Student: The target is a transposase putative helix-turn-helix domain-containing protein from Gammaproteobacteria: MNTKRAYKERFFPTPEQETLLAQSFGCARFVYNNTLRFRTDAYYKDGKSISHSEAEKRLVSLKKEFLWLNDISSVLLQQCLRDQQEAFKNFWSGRAKYPNFKKKHSNKVSG

The starting minibinder has 65 residues: SPAEDQEEAKRLIMRLLAQAEPPETEAEQEAAVDRIVSAIRRDFEVSDDDERSLRSFLRRQLPPQ

Where do they meet?

Tutor: Binder helices 1 and 3 cover a helical target surface rich in aromatics, including Y32, Y43, F88, F91 and W92. Binder residues 43 to 46 follow the target loop from F101 to K104. All structures and outcomes here are computed predictions, not measurements.

Student: The first round substitutes K10M in helix 1. True or false: predicted binding changes very little from the start.

Tutor: False; it deteriorates, so K10 stays. Methionine touches target Y43 and W92 just as lysine does, but binder Q6 loses its packing against target N100 and F101. The cost may lie there.

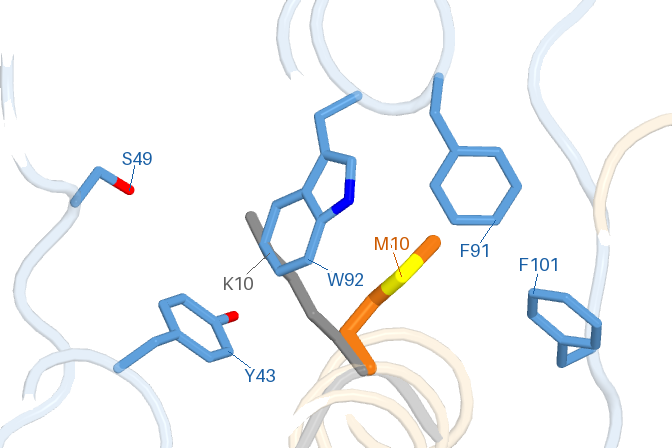
K10M, with the old side chain gray, the new one orange, and target residues including Y43 and W92 blue. Here and below, any dashes link polar atoms that lie close in one sampled model; the discussion ignores those that don't recur across predictions.

Student: Can D43R, in helix 2, be regarded as beneficial for engaging the target?

Tutor: No, it is predicted to be severely detrimental. Aspartate pairs its backbone with that of target K104, whereas the variant cannot be placed reliably. Bringing positive charge to a lysine-rich loop plausibly causes repulsion.

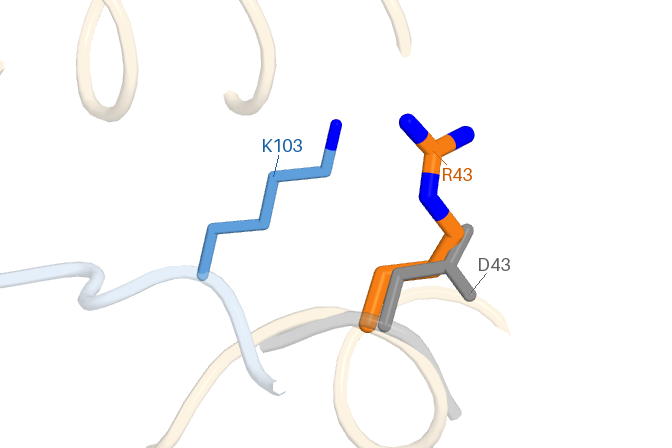
D43R laid onto the earlier pose, beside target K103.

Student: Does Q65W, at the binder's tail, leave affinity intact?

Tutor: No, predicted affinity actually increases, and W65 is carried forward. Glutamine touches only target R29, while tryptophan also reaches A28 and Y32. The broad ring seems to outweigh a lost hydrogen bond between binder Q61 and target Y32.

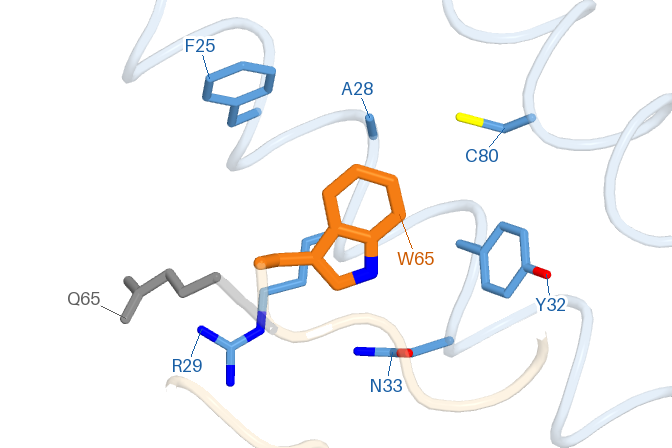
Q65W near target A28, R29 and Y32.

Student: True or false: compared with the running best, Q19N in helix 1 changes predicted binding very little.

Tutor: True. Neither amide makes lasting contact with the target, so shortening it probably disturbs little. Q19 stays.

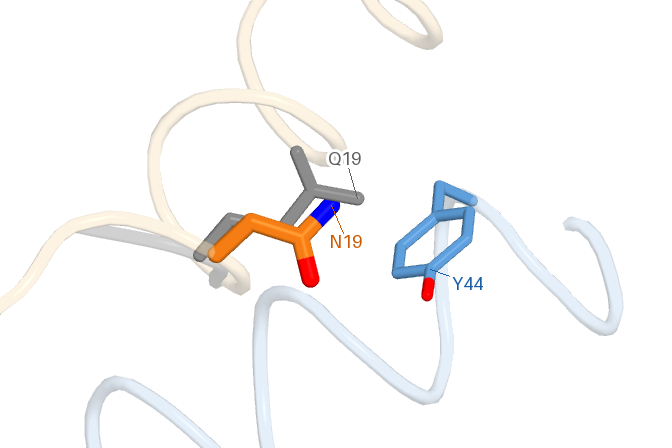
Q19N with target Y44.

Student: Can A18S, next door, be considered beneficial?

Tutor: Yes, it benefits modelled binding and is kept. Both residues rest against target Y44. Alanine's backbone hydrogen bond to target R37 drops out here, but serine bonds to target D41, whose carboxylate likely suits a small hydroxyl.

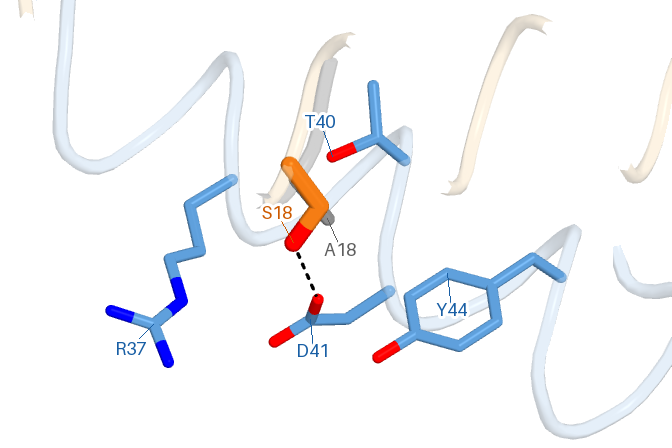
A18S among target R37, T40, D41 and Y44.

Student: Does E45D, in the loop after helix 2, preserve affinity?

Tutor: Yes, predicted affinity is essentially intact, and E45 stays. Both acids pair with the backbone of target K102 and lie against K104. A salt bridge appears between binder E24 and target R29, without evident benefit.

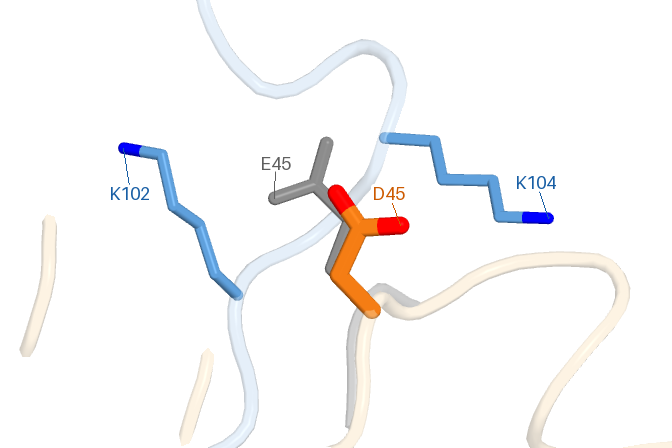
E45D beside target K102 and K104.

Student: True or false: R11W, in helix 1, makes little difference to binding.

Tutor: False; predicted binding deteriorates sharply. Tryptophan retains arginine's contacts with target Y43 and Y44 and adds T40. However, binder M14 loses target Y43, binder L17 loses target T40, and binder S18 loses its bond to target D41. The bulky ring may displace its neighbors, outweighing gains elsewhere.

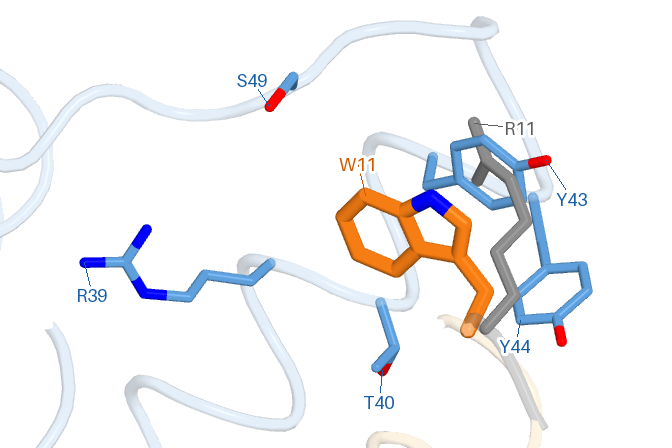
R11W near target T40, Y43 and Y44, with the old binder laid onto the new pose.

Student: Can the loop substitution F44E be regarded as beneficial?

Tutor: No, the prediction is strongly detrimental. Phenylalanine lies against target F101, K102 and K103; with glutamate, no dependable arrangement emerges. Even beside lysines, negative charge apparently cannot replace aromatic packing.

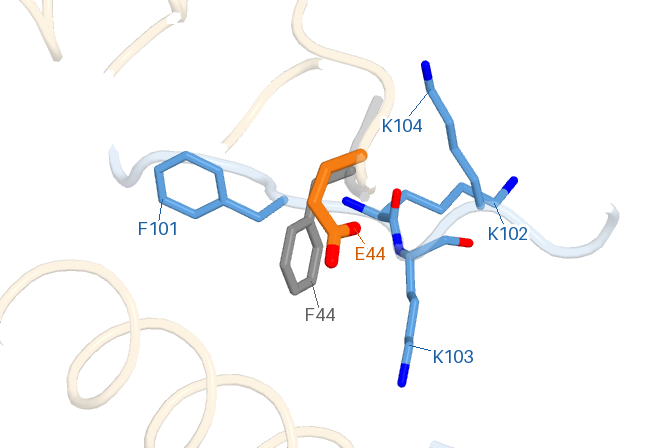
F44E laid onto the earlier pose, along target F101 to K104.

Student: Does E45Y leave affinity intact?

Tutor: No, predicted affinity drops steeply. Glutamate contacts target K102 and K104, but the tyrosine variant's placement is uncertain. Since aspartate is tolerated, lost charge or added bulk could be responsible.

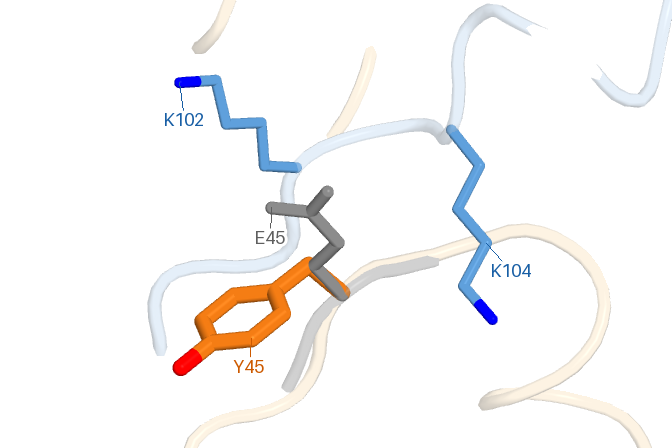
E45Y laid onto the earlier pose, beside target K102 and K104.

Student: True or false: I13V, in helix 1, changes predicted binding very little.

Tutor: True, and I13 stays. The shorter valine keeps target W92 but no longer reaches F101. A new hydrogen bond from binder E7 to target Y43 may compensate.

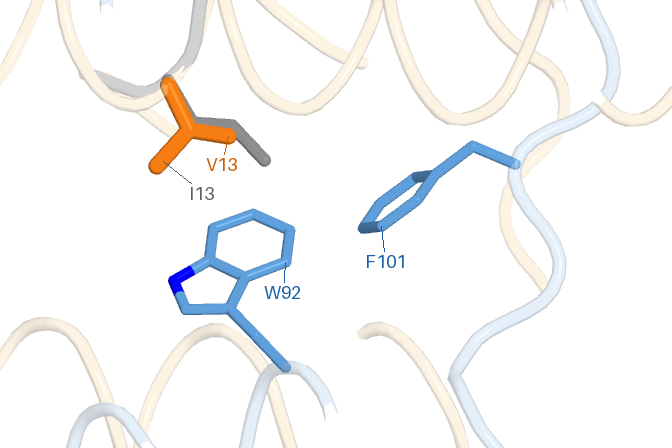
I13V with target W92 and F101.

Student: Can S47Y, in the loop before helix 3, count as beneficial?

Tutor: No, it is highly detrimental to predicted binding. Serine only grazes target K97, and the variant has no trustworthy placement. The contacts do not explain so large a loss.

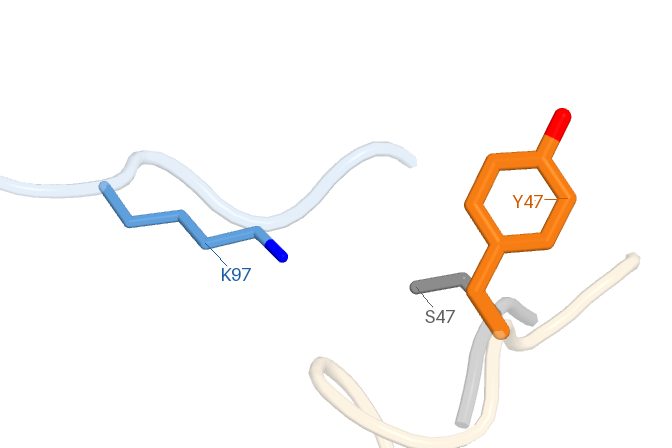
S47Y laid onto the earlier pose, near target K97.

Student: Does Q61L, in helix 3, leave affinity as it is?

Tutor: No, computed affinity rises, and L61 joins the running best. Both side chains meet target L36 and F88, a nonpolar patch that probably prefers leucine to an amide. Binder R60 also gains a salt bridge with target E86.

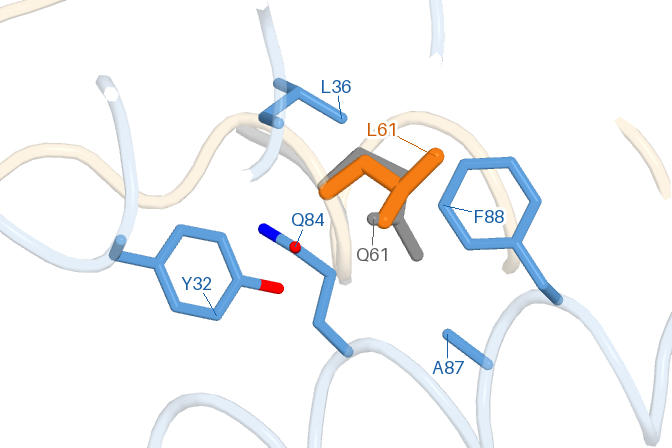
Q61L near target Y32, L36 and F88.

Student: True or false: K10M, now made in this running best, changes predicted binding very little.

Tutor: True, so K10 remains. Methionine keeps target Y43 and W92 and adds F91 and F101. Meanwhile, binder I13 loses target W92, and binder Q6 trades packing on target F101 for Y98. These shifts may cancel. Given the first round, this substitution's effect seems to depend on the surrounding design.

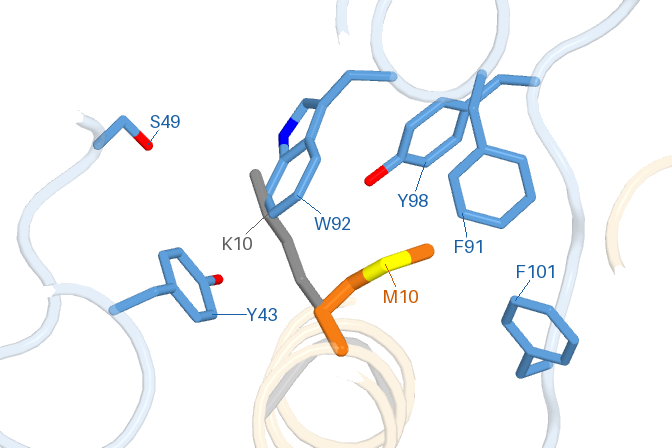
K10M among target Y43, F91, W92 and F101.

Student: Can L61P be regarded as beneficial?

Tutor: No, it is predicted to be very detrimental. Proline gives up target L36 and F88 for Y32, and neighboring binder R60 shifts its contacts. Unlike glutamine and leucine, proline lacks a backbone amide hydrogen and may distort the helix.

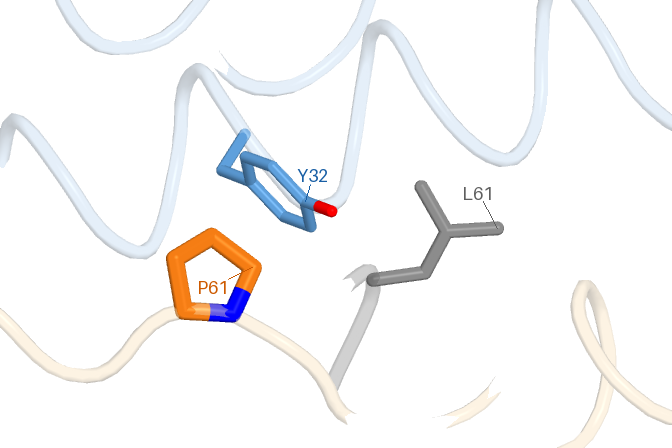
L61P beside target Y32, with the old binder laid onto the new pose.

Student: Does M14V, in helix 1, keep affinity intact?

Tutor: No, expected affinity falls greatly. Valine keeps target T40 and Y43 and adds Y44, but loses F88 and W92. Nearby binder R11, L17 and S18 lose contacts too. A short, branched side chain probably cannot match methionine's reach.

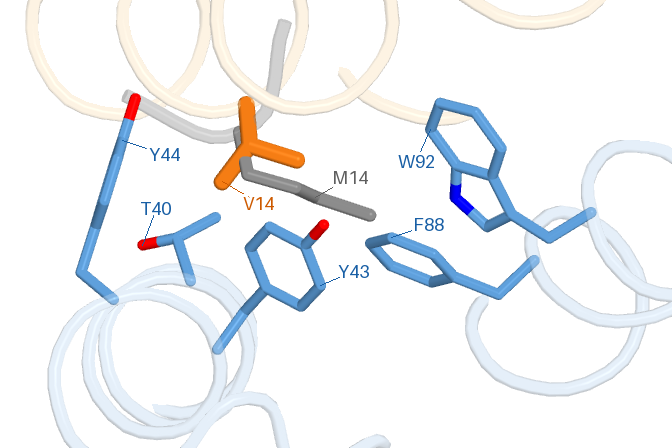
M14V with target T40, Y43, Y44, F88 and W92.

Student: True or false: L54E, in helix 3, hardly changes binding.

Tutor: False; modelled binding deteriorates badly. Leucine sits against target F91, while the variant yields no reliable complex. Burying a carboxylate against that ring is likely costly.

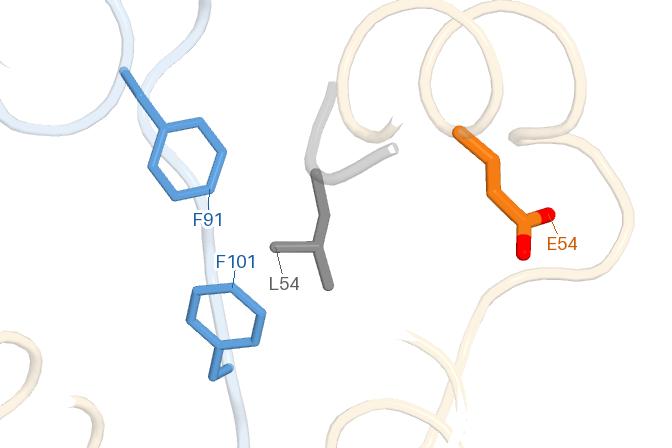
L54E laid onto the earlier pose, near target F91 and F101.

Student: Which design comes out best overall?

Tutor: The one carrying A18S, Q61L and Q65W, predicted to bind far better than the start, with a confidently modelled interface: SPAEDQEEAKRLIMRLLSQAEPPETEAEQEAAVDRIVSAIRRDFEVSDDDERSLRSFLRRLLPPW

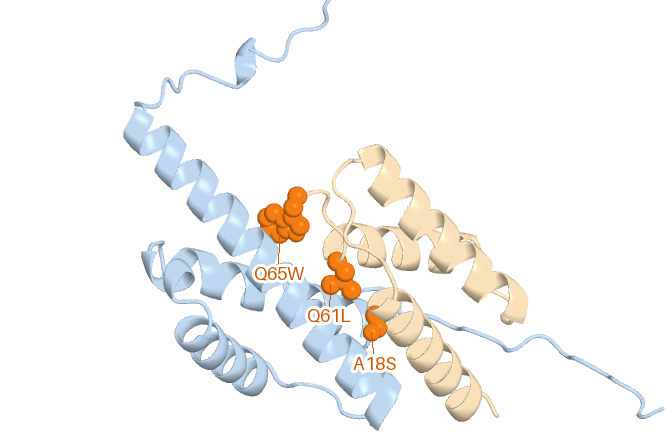
The final complex, with the target pale blue, the binder pale orange, and the A18S, Q61L and Q65W side chains as orange spheres.

Student: So what does this target want from a binder?

Tutor: The predictions favor nonpolar side chains against its aromatics: a long one at binder position 14, an aromatic at 44, leucines at 54 and 61, and a broad ring at 65. Binder F57 also sits among the target's rings, though no round tests it. On the polar side, they favor a small hydroxyl at 18 facing target D41, and acids at 43 and 45, where the binder's backbone pairs with the lysine-rich loop.

Conservative substitutions at binder positions 13, 19 and 45 appear tolerated. The predictions argue against arginine at 43, glutamate at 44 or 54, valine at 14, proline at 61, and large rings at 11, 45 or 47.